# A nanobody against the helical face of a DUF3247 family protein

This site on a DUF3247 family protein posed a problem of mixed chemistry: a helix carrying small, polar and aromatic side chains lay beside charged residues. A binder had to cover the nonpolar surface while leaving polar groups either in water or paired with a partner.

Target sequence: MPKYAPHVYTEQAQIATLEHWVKLLDGQERVRIELDDGSMIAGTVAVRPTIQTYRDEQEREGSNGQLRIDHLDASQEPQWIWMDRIVAVHPMPLGAPQVMP

Starting nanobody (VHH) sequence: EVQLLESGGGEVQPGGSLRLSCAASGFTFSLSNMSWYRQAPGKQREWVSIILRDGTTLYAESVKGRFTISRDNAKNTLYLQMSSLRAEDTAVYYCAREALPGSGGDPEDLRTYWGQGTLVTVKP

Folding the sequences together gives this model.
Amino acid sequence: MPKYAPHVYTEQAQIATLEHWVKLLDGQERVRIELDDGSMIAGTVAVRPTIQTYRDEQEREGSNGQLRIDHLDASQEPQWIWMDRIVAVHPMPLGAPQVMP
Amino acid sequence: EVQLLESGGGEVQPGGSLRLSCAASGFTFSLSNMSWYRQAPGKQREWVSIILRDGTTLYAESVKGRFTISRDNAKNTLYLQMSSLRAEDTAVYYCAREALPGSGGDPEDLRTYWGQGTLVTVKP
Repeated sequence: MPKYAPHVYTEQAQIATLEHWVKLLDGQERVRIELDDGSMIAGTVAVRPTIQTYRDEQEREGSNGQLRIDHLDASQEPQWIWMDRIVAVHPMPLGAPQVMP
Repeated sequence: EVQLLESGGGEVQPGGSLRLSCAASGFTFSLSNMSWYRQAPGKQREWVSIILRDGTTLYAESVKGRFTISRDNAKNTLYLQMSSLRAEDTAVYYCAREALPGSGGDPEDLRTYWGQGTLVTVKP
């Protein structure tokens, strides 16, 4: 049964970018992520993201991935983002001062 | 409108070097992921390298260690430094502005834009 995404990618440049994000996020406890709309999300990556095959609304097949970000403030719900929205990932070393709102 | 103009192509001996440039206009260059692609006669266009908005560089395996992508945001210019050139590097090289994912409403942001290309010939 096909999975659907808002956008899918077949070009090597875009897939290489998604794979780069997967490798950078793998094993990170705390990250700050910049999105394509200028917003920032900070939290932890408890589940390694994967690149999978999806279809878009025009039934075209291609790659994308979903990333779960758990907020540092545990009272907030986890966020799920499409990885093609990521423009930067900034690892936050353990022991750094908490910078979350 | 997006415009991309490549230059710096030419003939070179095996083992030689060339530096390609791509002048960009019509978009916010510093916020874009920029790539080089190439197309040899009779072959499909293949990706060569990308430089991300944050400065990260990624390369196809066939060029890793020999080619270096870079950008100058003040000059709106993308570069490809090619060294240790081989006959199989002969191709038309294209500059590209990659699609901006998740823009939502601007169809131009959802497209890859291509330059007209510059020919690199590595003599036998």

All structures and binding changes were computed, not measured in the lab. Numbering ran sequentially along each chain and followed no antibody scheme.

At the start, the binder's framework residue W47 lay against target Q12, A13 and A16. Its CDR2 loop reached target A16, T17, H20, W21, E34 and V87, and its CDR3 loop met target D84. Each step mutated the best design so far, called the template, and was compared with it.

## The CDR3 loop

In step 1, when it came to D to S at binder position 109, predicted binding stayed about where it was. Neither side chain had a lasting contact with the target, which may be why removing the charge mattered little. The template kept D109.

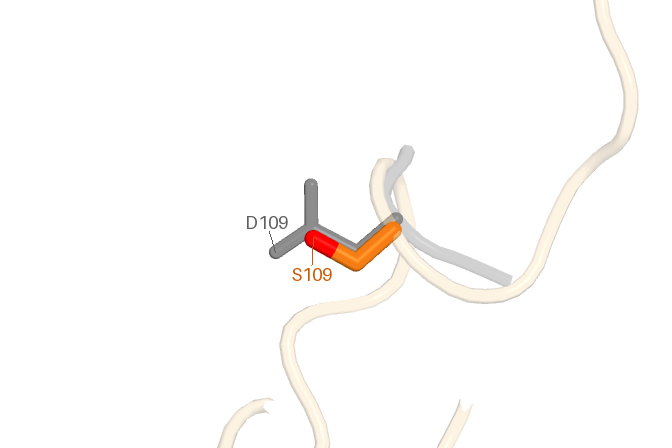
D to S at position 109, with the old side chain gray and the new one orange; target residues, blue in close-ups, were too distant to draw. Dashes in these pictures mark polar contacts in a single prediction; some don't hold up in repeat predictions, and the text doesn't count them.

Step 2 examined A to G at position 99, and predicted binding was enhanced. Both residues only grazed target Q14. Elsewhere, however, binder Y37 gained a hydrogen bond to the backbone of target A13, and binder Y37 and I50 both settled against that alanine. Glycine lacks a side chain and allows more backbone angles, so it may have let the binder sit closer to the helix. G99 entered the template.

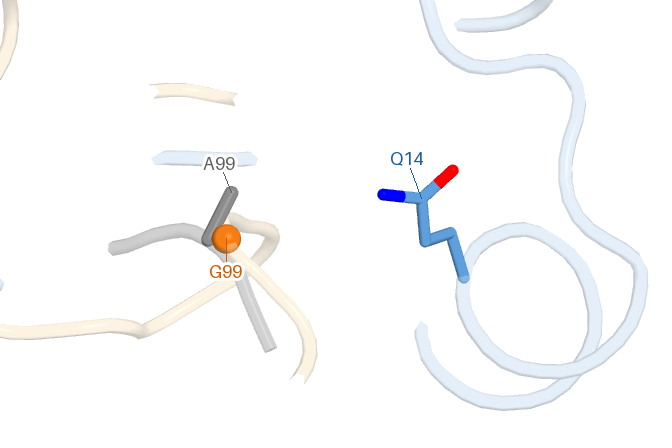
A to G at position 99, with target Q14.

For step 3, P to E at position 101, the verdict on predicted binding was much worse. The proline had rested against target Q14, T17, L18 and D84, whereas the glutamate kept only D84. Binder Y37 and I50 also lost their hold on target A13. Placing an acid beside an aspartate probably compounded the lost packing, and the mutation was dropped.

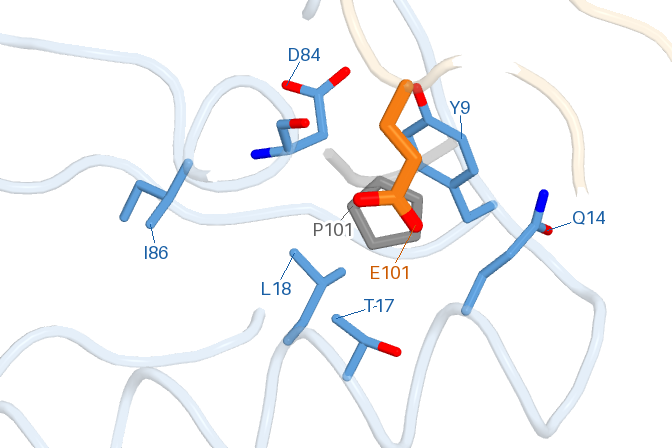
P to E at position 101, with target Q14, T17, L18 and D84.

In step 4, the change of L to I at position 100 decreased predicted affinity. The leucine had lain against target Y9 while its backbone hydrogen-bonded to target Q14. The isoleucine merely brushed target D36, and the contacts of binder Y37 and I50 with target A13 disappeared. Branching next to the backbone may have shifted the loop, even though size and hydrophobicity were similar. L100 stayed.

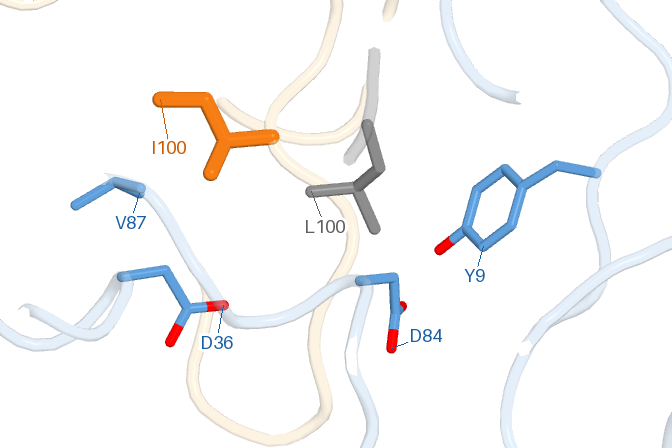
L to I at position 100, with target Y9, D36, D84 and V87.

Step 5 combined I to V at position 50, P to E at position 101 and S to E at position 103, and its effect relative to the template was to reduce predicted binding. V50 still met target A13. E101 gave up the proline's helix contacts and lay against target D84 and R85, while the backbones of binder E103 and G102 gained hydrogen bonds to target D36. The loss was smaller than with E101 alone, but neither companion mutation was tested separately. None was kept.

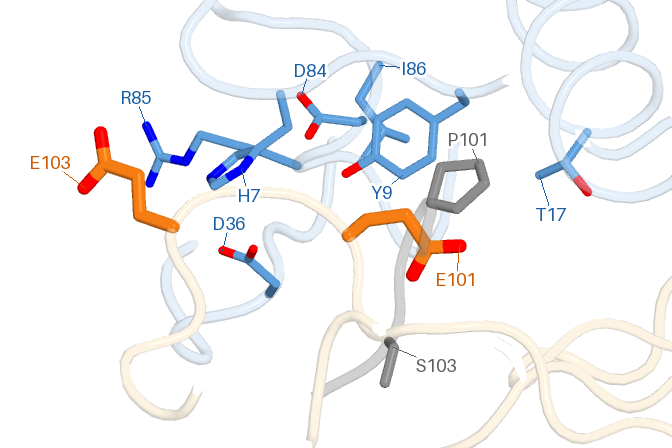
P to E at position 101 and S to E at position 103, with target T17, D36, D84 and R85.

## The three loops along the target helix

In step 6, when it came to L to T at position 58, predicted binding got far worse. This CDR2 leucine had covered target A16 and H20, and the threonine variant could not be placed reliably on the target. A shorter, more polar side chain presumably could not span these neighbouring helix turns. L58 was retained.

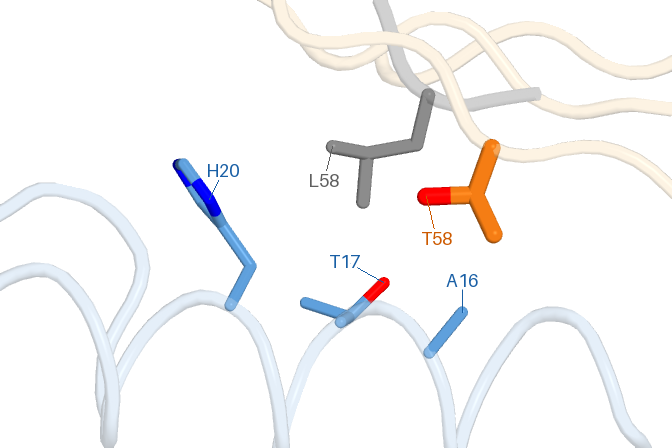
L to T at position 58, with target A16, T17 and H20.

Step 7 examined L to N at position 100, which diminished modelled binding. Like isoleucine, asparagine lost the contact with target Y9 and the backbone bond to target Q14, and only skimmed target D36. The bond from binder Y37 to target A13 also went. A small amide was probably a poor substitute for leucine's nonpolar surface, and the template was unchanged.

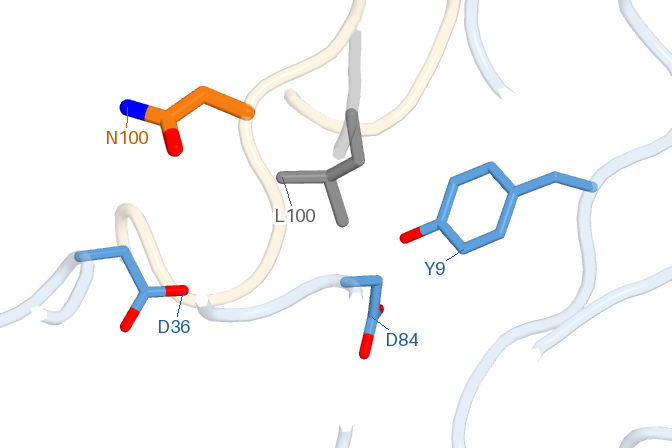
L to N at position 100, with target Y9, D36 and D84.

For step 8, T to S at position 56, the verdict was weaker predicted binding. The CDR2 threonine had leaned on target H20, which the serine scarcely reached, and binder Y37 came away from target A13. Since both side chains carry a hydroxyl, threonine's methyl group was the likely source of the useful contact. T56 stayed.

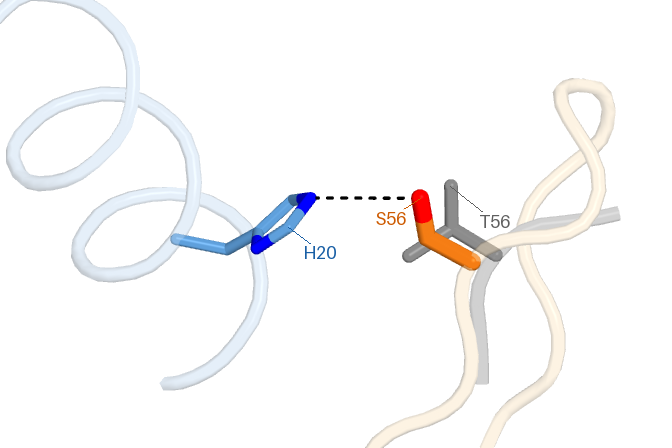
T to S at position 56, with target H20.

In step 9, N to D at position 33, P to D at position 107 and T to V at position 112 together sharply decreased predicted affinity. In the template, N33 of CDR1 had grazed target T17, P107 had no stable partner, and T112 had hydrogen-bonded to target Q14. The variant gave no trustworthy bound structure. Losing the hydroxyl or adding the acids could have been responsible, but their effects could not be separated. All were dropped.

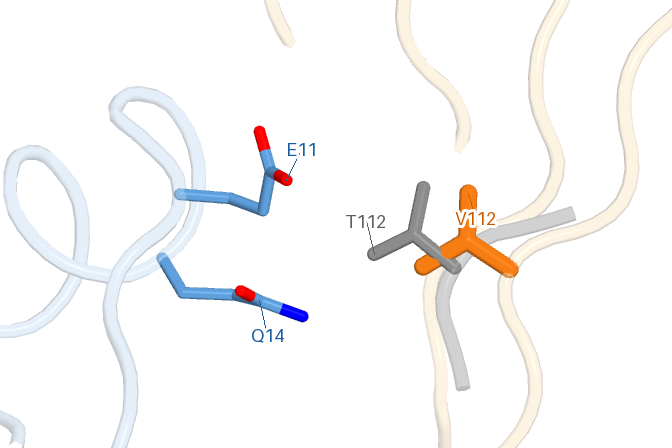
T to V at position 112, with target E11 and Q14.

What S to R at position 35 did in step 10 was greatly reduce predicted binding. This CDR1 serine had lightly touched target A13, and with arginine the binding geometry became uncertain. There was probably too little room for a long, charged side chain so near the helix. The template kept S35.

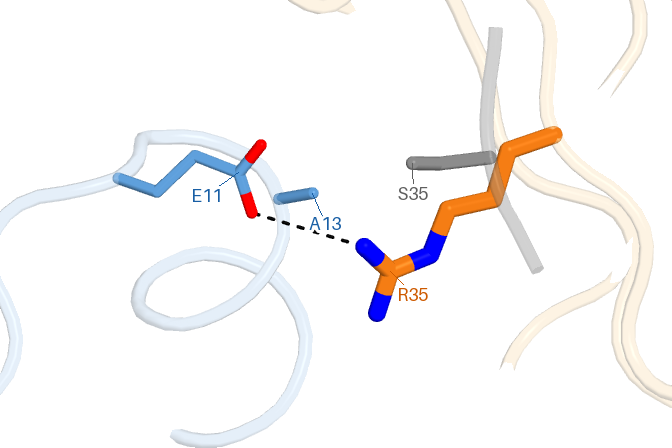
S to R at position 35, with target E11 and A13.

In step 11, when it came to L to S at position 52, predicted binding fell steeply. The CDR2 leucine had nestled against target T17 and W21, and no dependable complex emerged without it. Serine was presumably too small and polar to cover the tryptophan ring. L52 remained.

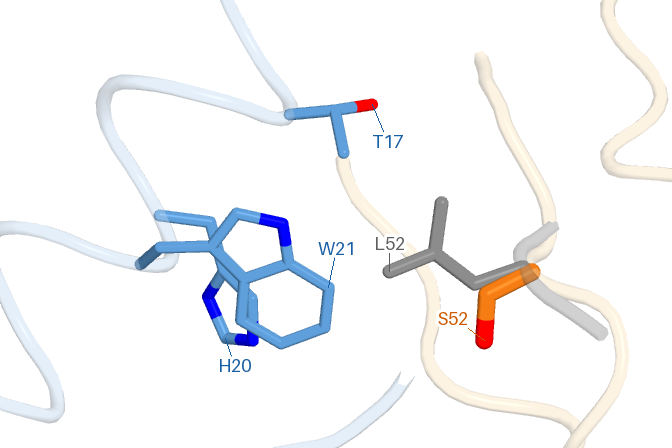
L to S at position 52, with the variant laid onto the earlier design's pose beside target T17, H20 and W21.

## CDR3 and CDR1 around target Q14, T17 and D84

Step 12 examined L to Y at position 100, G to F at position 102 and T to H at position 112, which strongly diminished predicted binding. Y100 lay against target Y9 and D84 but lacked the backbone bond to target Q14. F102 met target D36, giving up glycine's main-chain bond with target D84, and H112 replaced a hydrogen bond to target Q14 with glancing contacts. Binder Y37 and E98 also left target A13. The combined bulk may have displaced the loop, and the set was discarded.

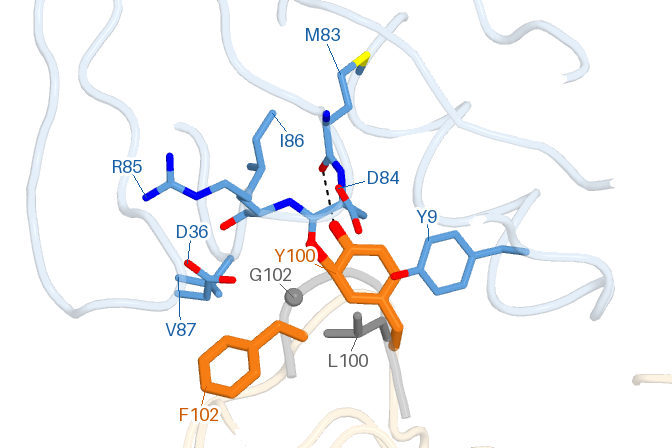
L to Y at position 100 and G to F at position 102, with target Y9, D36, D84 and R85.

For step 13, P to A at position 101, the verdict was improved predicted binding. The alanine gave up proline's contacts with target Q14, T17 and L18, sat against target D84 and R85, and formed a hydrogen bond between its backbone and that of D84. Unlike proline, alanine has a backbone NH and no constraining ring, and either feature may have allowed this pairing without glutamate's charge. A101 entered the template.

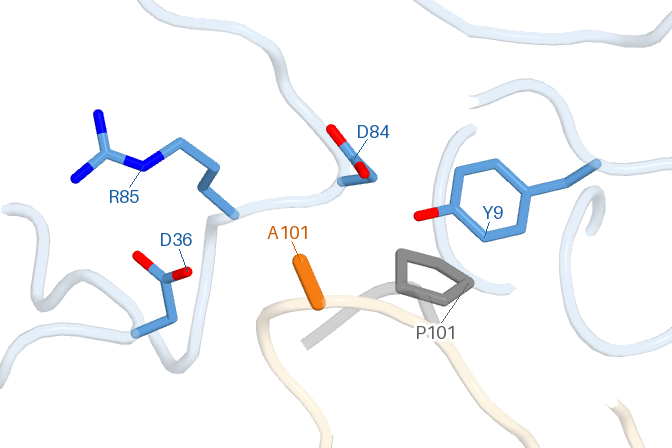
P to A at position 101, with the old binder laid onto the new pose beside target Y9, D36, D84 and R85.

In step 14, E to P at position 98, L to F at position 100 and A to P at position 101 together increased predicted affinity. P98 only brushed target A13 and Q14, where the glutamate had pressed on A13. F100 kept leucine's contacts with target Q14 and T17 but not Y9. P101 lost alanine's backbone bond and lay against target D36, D84 and R85.

Nearby, binder G99 gained a backbone bond to target Q14, binder T112 moved its hydrogen bond from target Q14 to E11, and binder W114 lost contact with E11. The loop seemed to have settled differently, which could explain why proline was tolerated again at position 101. No single mutation could be credited, and all three entered the template.

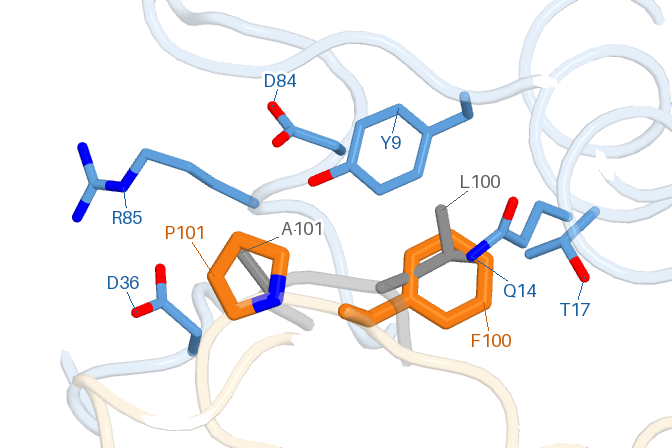
L to F at position 100 and A to P at position 101, with target Q14, T17, D36, D84 and R85.

What G to N at position 99 did in step 15 was reduce predicted binding. The asparagine kept the backbone bond to target Q14 and added one from its side chain. Binder F100 gained target Y9, L18 and D84, while binder P101 lost target R85. These contacts did not explain the decline, although glycine's advantage over both alanine and asparagine suggested a need for space or backbone freedom. G99 stayed.

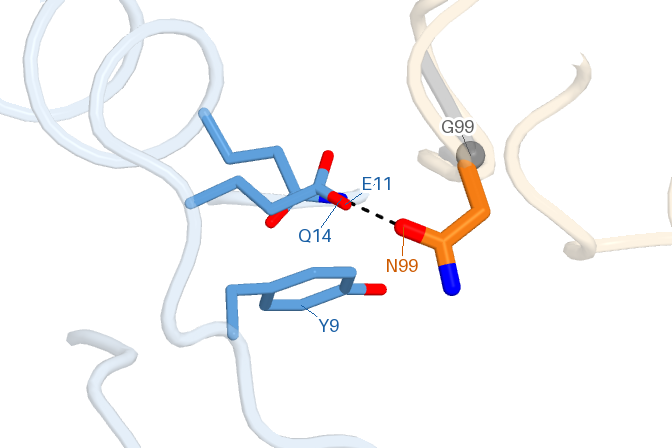
G to N at position 99, with target Y9, E11 and Q14.

In step 16, when it came to N to Y at position 33, predicted binding held about level. The tyrosine rested on target T17, which asparagine had hardly reached, and hydrogen-bonded to the backbone of target I86. Binder F100 gained target Y9 and D84, and binder P101 lost target R85. The new bond may only have replaced bonds to water. N33 was kept.

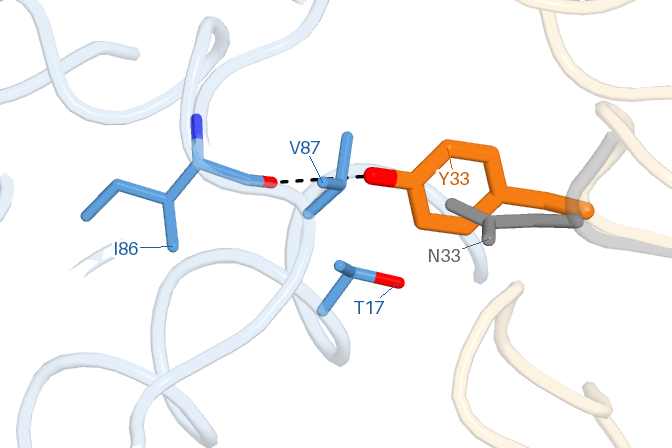
N to Y at position 33, with target T17, I86 and V87.

Step 17 examined P to L at position 98, and predicted binding was essentially unaffected. The leucine made fuller contact with target A13 and Q14. Binder Y37 gained a hydrogen bond to target E11 and binder F100 reached target Y9, while binder T112 left E11 to bond with target Q14. These exchanges apparently balanced out, and P98 remained.

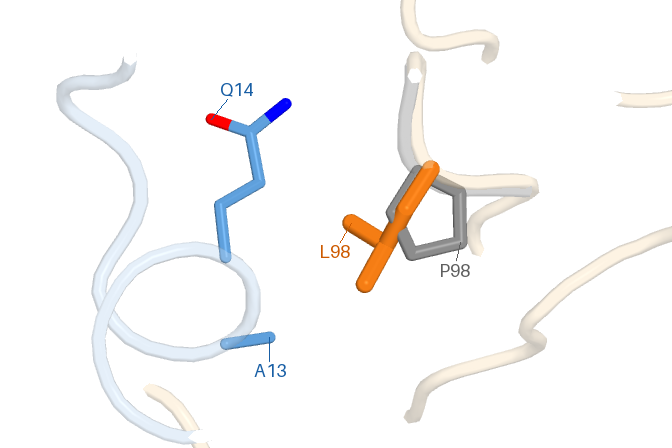
P to L at position 98, with target A13 and Q14.

## The whole interface

The best design was the template from step 14. It differed from the start by E to P at position 98, A to G at position 99 and L to F at position 100. Its predicted binding was far better than the start's, and its interface was modelled with confidence.

Final sequence: EVQLLESGGGEVQPGGSLRLSCAASGFTFSLSNMSWYRQAPGKQREWVSIILRDGTTLYAESVKGRFTISRDNAKNTLYLQMSSLRAEDTAVYYCARPGFPGSGGDPEDLRTYWGQGTLVTVKP

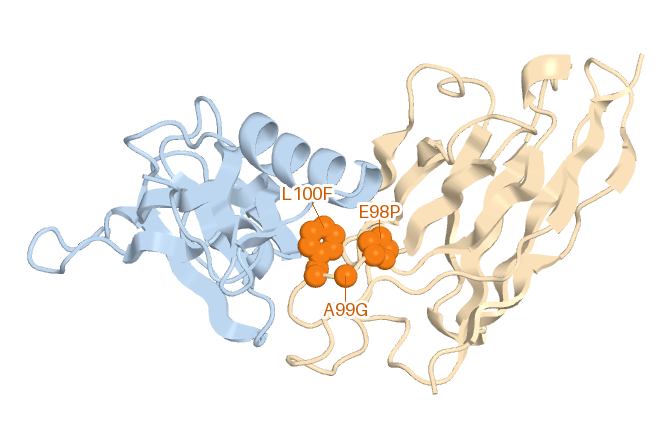
The final complex, with the target pale blue, the binder pale orange and the side chains that differ from the start as orange spheres.

Along the target helix, the predictions favored nonpolar cover from CDR2: binder L52 on target T17 and W21, and binder L58 and T56 on target H20. Smaller, more polar replacements were costly, especially for the leucines. Binder Y37, W47 and I50 gathered around target A13, and many weaker variants lost the Y37 hydrogen bond there. At the edges, binder R53 met target V87 and binder L110 met target H7.

In CDR3, the predictions favored glycine at position 99 and a nonpolar side chain at 100, either leucine or, alongside P98 and P101, phenylalanine. Position 101 suited a compact, uncharged alanine or proline beside target D84, and the best design kept a hydrogen-bonding threonine at 112. Binder positions 33, 98 and 109 each tolerated the single mutation tried. The predictions argued against arginine at 35, isoleucine or asparagine at 100 and glutamate at 101, and against choosing a variant merely because it added contacts.